# Mutations in an antibody Fv directed at a PepSY-like domain

A tyrosine on a helix, contacted by both CDR-H1 and CDR-H3, was the landmark of the site examined here on a PepSY-like domain-containing protein from Cryptobacteroides. All structures and binding outcomes below were computed predictions, and none was measured in an experiment.

Target sequence: MKRIMTILASILAFSFTVFADNDRAVSFDRLPEKARDFITANFPGEKLAYAKQERDFLEVNYEVVMVSGIKMEFDRRGEWTSIECRYGTISKNLIPEPIRNYVEDAYKGAEYREISRDRREYEVKITYGLELTFDRYFNLMGIDD

Starting Fv: VH: QVQLQESGPGLVKPSETLSLTCTVSGFINQFHALHWVRQAPGKGLEWLGVIFHTGFTSYNTPFTSRLTISVDTSKNQFSLKLSSVTAADTAVYYCARSTYYPIEHWGQGTLVTVSS VL: EIVLTQSPDFQSVTPKEKVTITCRASQSKNDLLHWYQQKPDQSPKLLIKHTTELVSGIPSRFSGSGSGTDFTLTINSLEAEDAATYYCQQMSSRIWTFGQGTKLEIK

Numbering ran sequentially along each chain and followed no antibody scheme. Binder residues carry the prefix VH or VL, and unprefixed residues belong to the target.

In the starting model, the helix tyrosine, Y102, lay against VH F31 and formed a hydrogen bond with the backbone of VH T99. Much of the remaining interface followed the target's C-terminal segment, with CDR-H1 and CDR-H2 along F138 to G142 and CDR-L3 along I143 to D145. Each candidate was built from the incumbent, the best design at that point, and compared with it.

## VH Y101->R

For the VH Y101->R candidate, the predicted strength of binding shrank. The original tyrosine in CDR-H3 rested against the target strand residue L130, whereas the arginine could not be placed with confidence. A charged group may have been poorly suited to this hydrophobic neighbour, although there was no reliable geometry to confirm it. The starting design remained the incumbent.

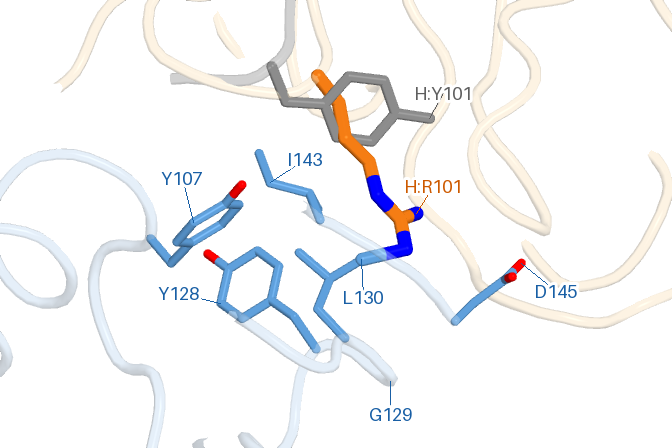
VH Y101->R is shown with the old side chain in gray, the new one in orange and target residues, including Y107, L130 and I143, in blue. In every panel, a dashed line is a polar contact in that particular model; the text goes by what most predictions agree on, which may be fewer bonds.

## VL R94->F

Here VL R94->F was examined, and modelled binding to the target was diminished by it. The CDR-L3 arginine had lain alongside D144 and formed a salt bridge with it. No dependable pose emerged for the phenylalanine, but a neutral ring cannot pair with a carboxylate in that way, so the loss of charge was a plausible cause. The arginine was retained.

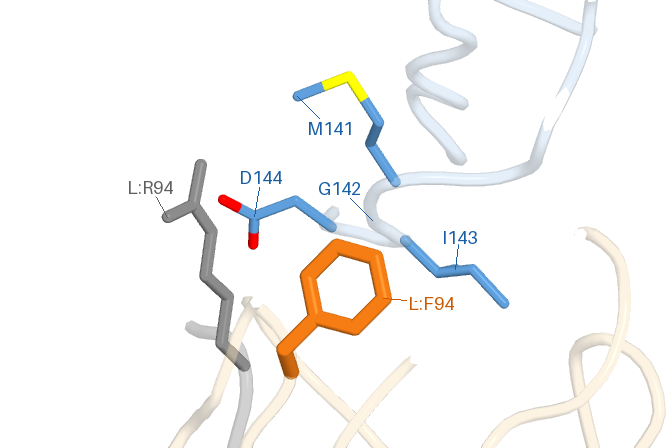
VL R94->F is superimposed on the incumbent's pose, beside target residues M141 to D144.

## VL L32->M

Swapped into the incumbent, VL L32->M impaired predicted binding. The CDR-L1 leucine had nestled against Y128 and L130, where a target loop leads into a strand. The methionine's position was uncertain. It is also hydrophobic, but its longer, more flexible chain may have fitted this patch less well than a compact, branched one. The mutation was discarded.

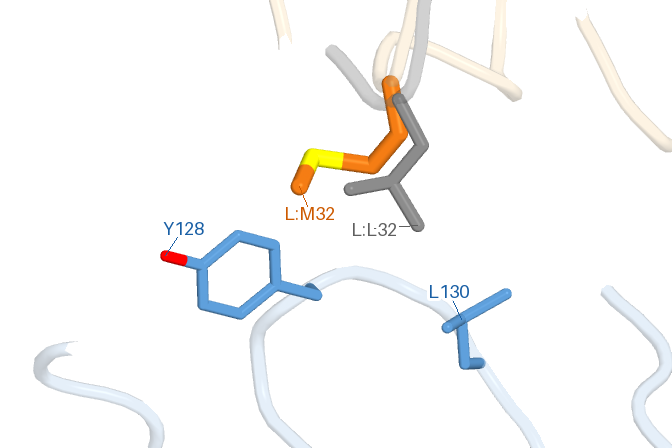
VL L32->M is overlaid on the incumbent's pose with target residues Y128 and L130.

## VL L32->F

VL L32->F was predicted to make the Fv a looser binder than the incumbent. The model gave no trustworthy picture of what replaced the leucine's contacts with Y128 and L130. Taken with the methionine result, this suggested that size and shape mattered here in addition to hydrophobicity. The leucine stayed.

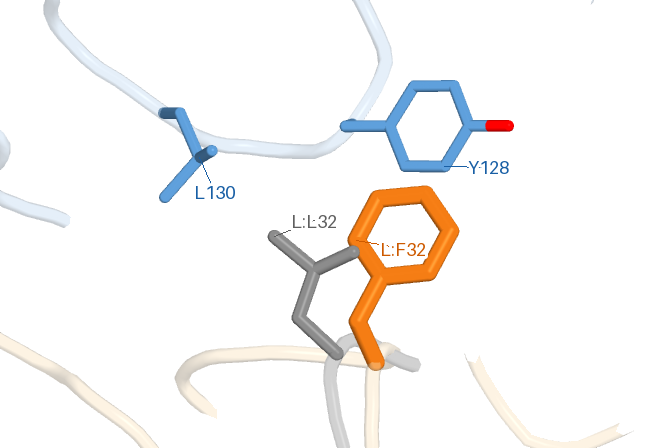
VL L32->F is placed on the incumbent's pose next to target residues Y128 and L130.

## VH F56->L

When VH F56->L was introduced, the computed complex was weaker. The CDR-H2 phenylalanine had only grazed M141, and the leucine had no well-defined placement, so the contacts did not explain the loss. One possibility was that the shorter side chain fell out of reach of the target strand. The incumbent was unchanged.

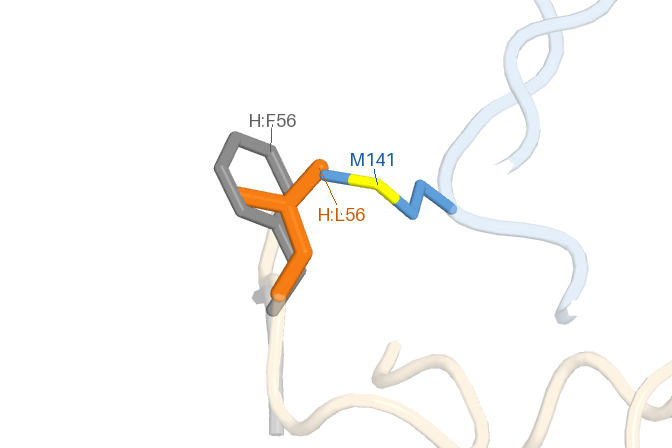
VH F56->L is shown with target residue M141.

## VH Q30->I

For the VH Q30->I candidate, the expected strength of binding fell. In CDR-H1, the glutamine side chain hydrogen-bonded to the backbone of F138 and leaned on N139, while its main chain bonded to that of L140. The isoleucine could not be reliably positioned. Its side chain has no polar group to offer the target's loop backbone, which probably contributed to the decline. The mutation was not kept.

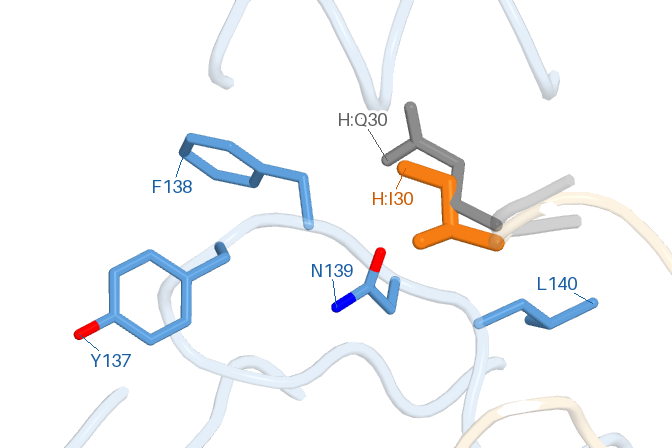
VH Q30->I is superimposed on the incumbent's pose, alongside target residues Y137 to L140.

## VH Q30->N

VH Q30->N was examined next, and it reduced predicted binding. Asparagine preserves the amide of glutamine on a chain shorter by one methylene. Its pose was unresolved, but the outcome was consistent with an amide that needed glutamine's full length to reach the F138 backbone. The starting design again remained the incumbent.

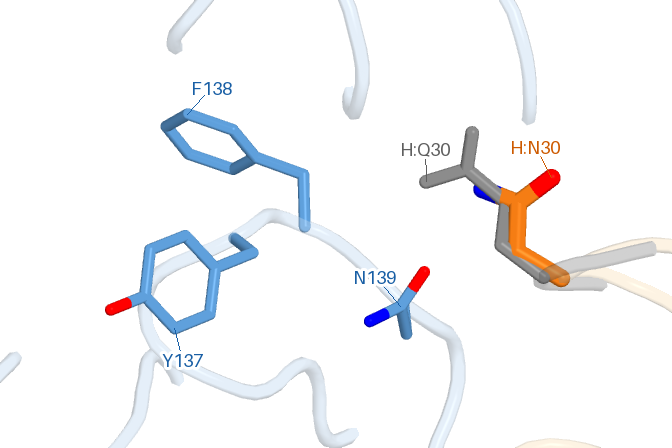
VH Q30->N is shown with target residues Y137, F138 and N139.

## VH Y100->G

Placed in the incumbent, VH Y100->G greatly boosted predicted binding. The CDR-H3 tyrosine had pressed against D105 and A106, near the end of the target helix, whereas the glycine only skimmed Y102, A106, Y107 and I143.

The added contacts arose at other positions. VH T99 now packed against Y102, the backbone of VH Y101 hydrogen-bonded to Y107, and VH Q30 gained a hydrogen bond to N139. The bulky ring may have held the Fv away from the helix, and glycine's small size and flexibility may have let the neighbouring residues settle. This candidate became the incumbent.

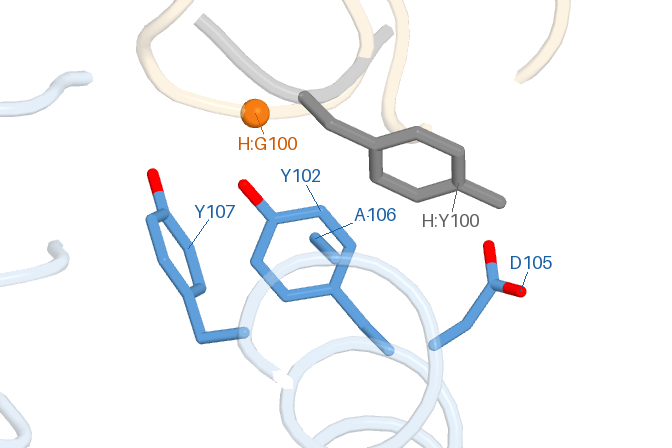
VH Y100->G is shown with target residues Y102, D105, A106 and Y107.

## VL M91->L

VL M91->L left the Fv, by prediction, neither appreciably tighter nor looser than the incumbent. Like the methionine, the CDR-L3 leucine lay against I143 and D144. Elsewhere, VL K29 gained contact with D145, while VL N30 lost a hydrogen bond to the Y128 backbone. Either aliphatic side chain appeared able to cover this part of the strand, and the incumbent kept its methionine.

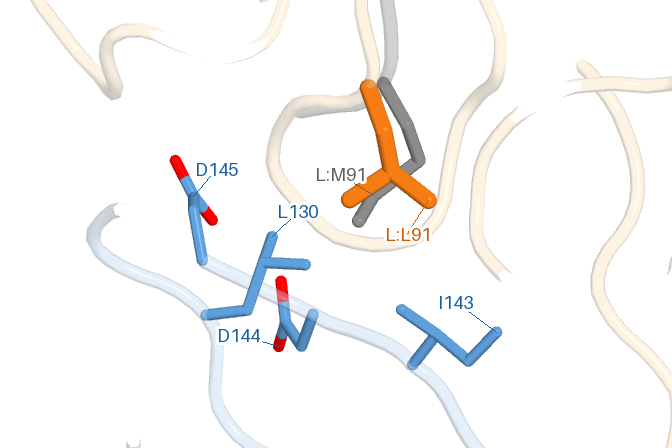
VL M91->L is shown with target residues L130, I143, D144 and D145.

## VH G100->L

When VH G100->L was introduced, the modelled complex weakened. Where glycine had made only glancing contact, leucine packed against Y102, A106, Y107, L130 and L132. VL D31 also came to rest on Y128, and VL L32 on Y107. However, VH Y101 lost both its backbone hydrogen bond to Y107 and its packing there.

As with tyrosine at this position, a large side chain seemed to disturb the seating of CDR-H3, and the extra hydrophobic contact evidently did not compensate. The glycine was retained.

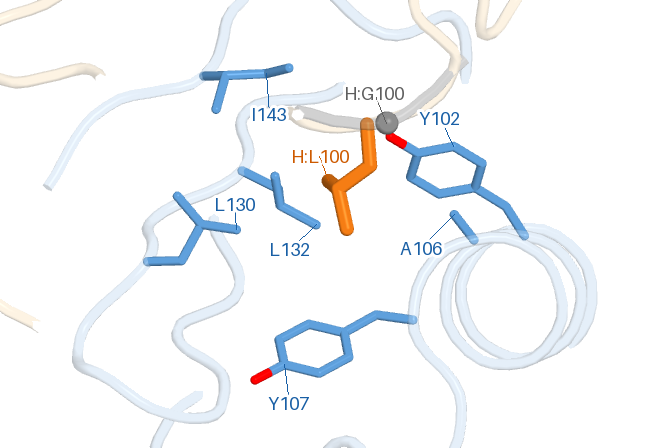
VH G100->L is shown among target residues Y102, A106, Y107, L130, L132 and I143.

## VH Q30->Y

For the VH Q30->Y candidate, predicted binding strength dropped sharply. The tyrosine lay against F138 and N139 and preserved the main-chain bond with L140, but glutamine's hydrogen bonds to the F138 backbone and to N139 disappeared. Together with the isoleucine and asparagine candidates, this implied that the target loop called for an amide at a particular distance. The mutation was rejected.

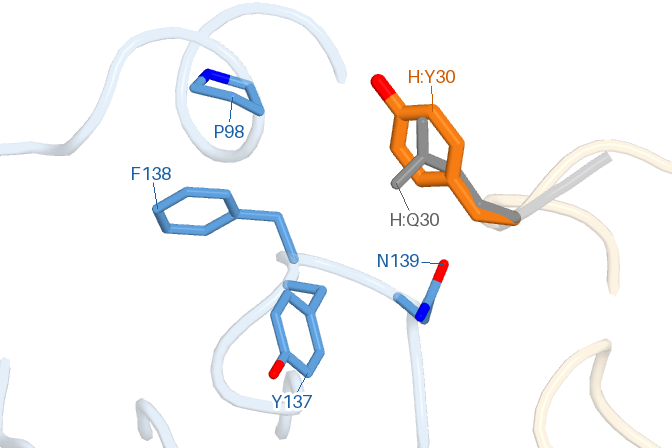
VH Q30->Y is shown with target residues P98, Y137, F138 and N139.

## VH H53->T

Here VH H53->T was examined, and computed binding was enhanced by it. The CDR-H2 histidine had brushed N139, and the threonine made similarly faint contact with N139 and L140. So small a difference did not account for the gain, although a smaller residue may have sat more easily beside the target loop. The mutation was carried forward with VH Y100->G.

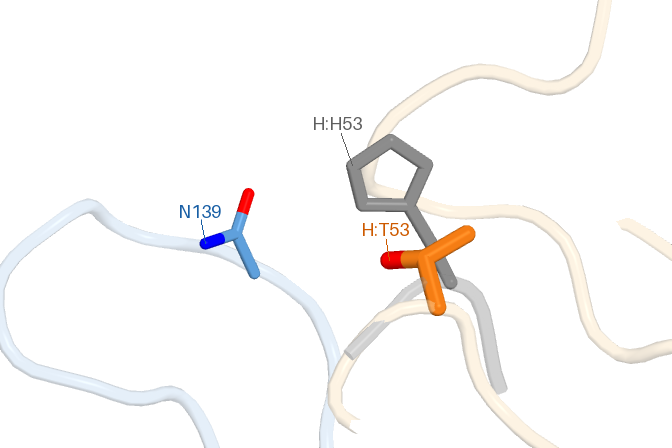
VH H53->T is shown beside target residue N139.

## VH F56->R

Swapped into the incumbent, VH F56->R strengthened predicted binding. By this stage the phenylalanine packed against M141. The arginine maintained that contact and added a salt bridge to the strand residue E121. Its long aliphatic stem and charged tip probably served both target residues at once, which neither phenylalanine nor the earlier leucine could do. This candidate became the incumbent.

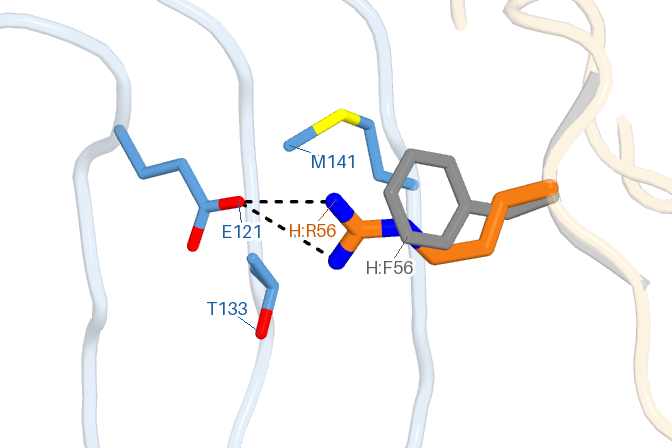
VH F56->R is shown with target residues E121, T133 and M141.

## VH Y101->T

VH Y101->T was expected to make the Fv a tighter binder than the incumbent. The tyrosine had rested on Y107 and L130 and bonded to Y107 through its backbone, whereas the threonine made only marginal contact with Y107 and I143. VL N30 gained packing against Y128, and VL L32 against Y107. Meanwhile VH T99 lost its packing on Y102, and VL S92 its hydrogen bond to D145.

These mixed changes gave no clear explanation. A small, neutral residue may have allowed CDR-L1 to approach more closely, as the long, charged arginine presumably would not, although arginine was tried in a different background. The mutation was kept.

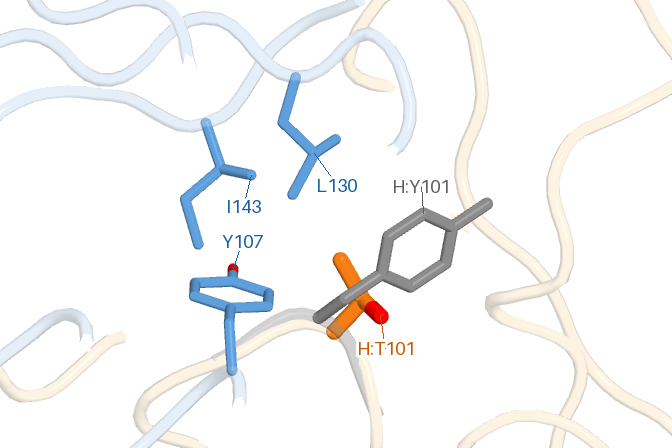
VH Y101->T is shown with target residues Y107, L130 and I143.

## The combined mutations and the preferences of the site

The best design overall carried VH H53->T, VH F56->R, VH Y100->G and VH Y101->T, with VL unchanged. Its predicted binding was far better than that of the starting Fv, and its interface was modelled with confidence.

Final Fv: VH: QVQLQESGPGLVKPSETLSLTCTVSGFINQFHALHWVRQAPGKGLEWLGVIFTTGRTSYNTPFTSRLTISVDTSKNQFSLKLSSVTAADTAVYYCARSTGTPIEHWGQGTLVTVSS VL: EIVLTQSPDFQSVTPKEKVTITCRASQSKNDLLHWYQQKPDQSPKLLIKHTTELVSGIPSRFSGSGSGTDFTLTINSLEAEDAATYYCQQMSSRIWTFGQGTKLEIK

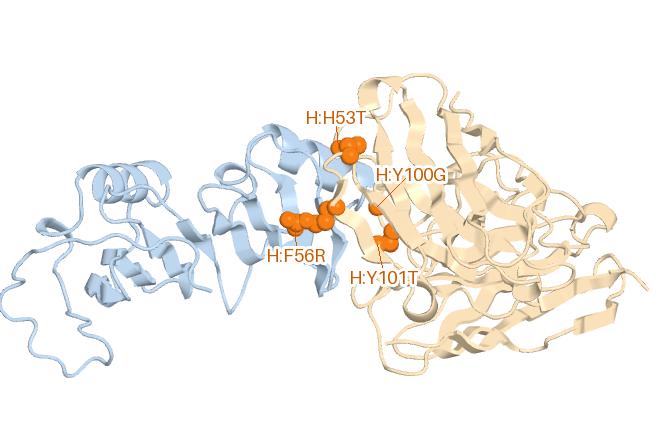
The whole final complex is shown with the target in pale blue, the Fv in pale orange and the side chains that differ from the start as orange spheres.

The predictions favored a binder that followed the target's C-terminal segment with well-placed polar groups. Glutamine was preferred at VH 30, where it hydrogen-bonded to N139 and to the backbone of Y137, F138 and L140. Arginines at VH 56 and VL 94 paired with E121 and D144, respectively, and the main chains of VH T99 and VL S93 bonded to Y102 and D145.

Hydrophobic residues carried much of the rest. Leucine was favored at VL 32, against Y107, Y128 and L130, while methionine or leucine served at VL 91. VH F31 covered P98, Y102 and F134, VH F52 lay along L140 to I143, and VL W96 met I143, although these aromatic positions were not varied.

The predictions also favored small residues, namely glycine at VH 100 and threonine at VH 53 and VH 101. They disfavored bulk in that part of CDR-H3 even when it added contacts, as well as methionine or phenylalanine at VL 32, leucine at VH 56, a neutral ring opposite D144, and shortening or removing the amide side chain at VH 30.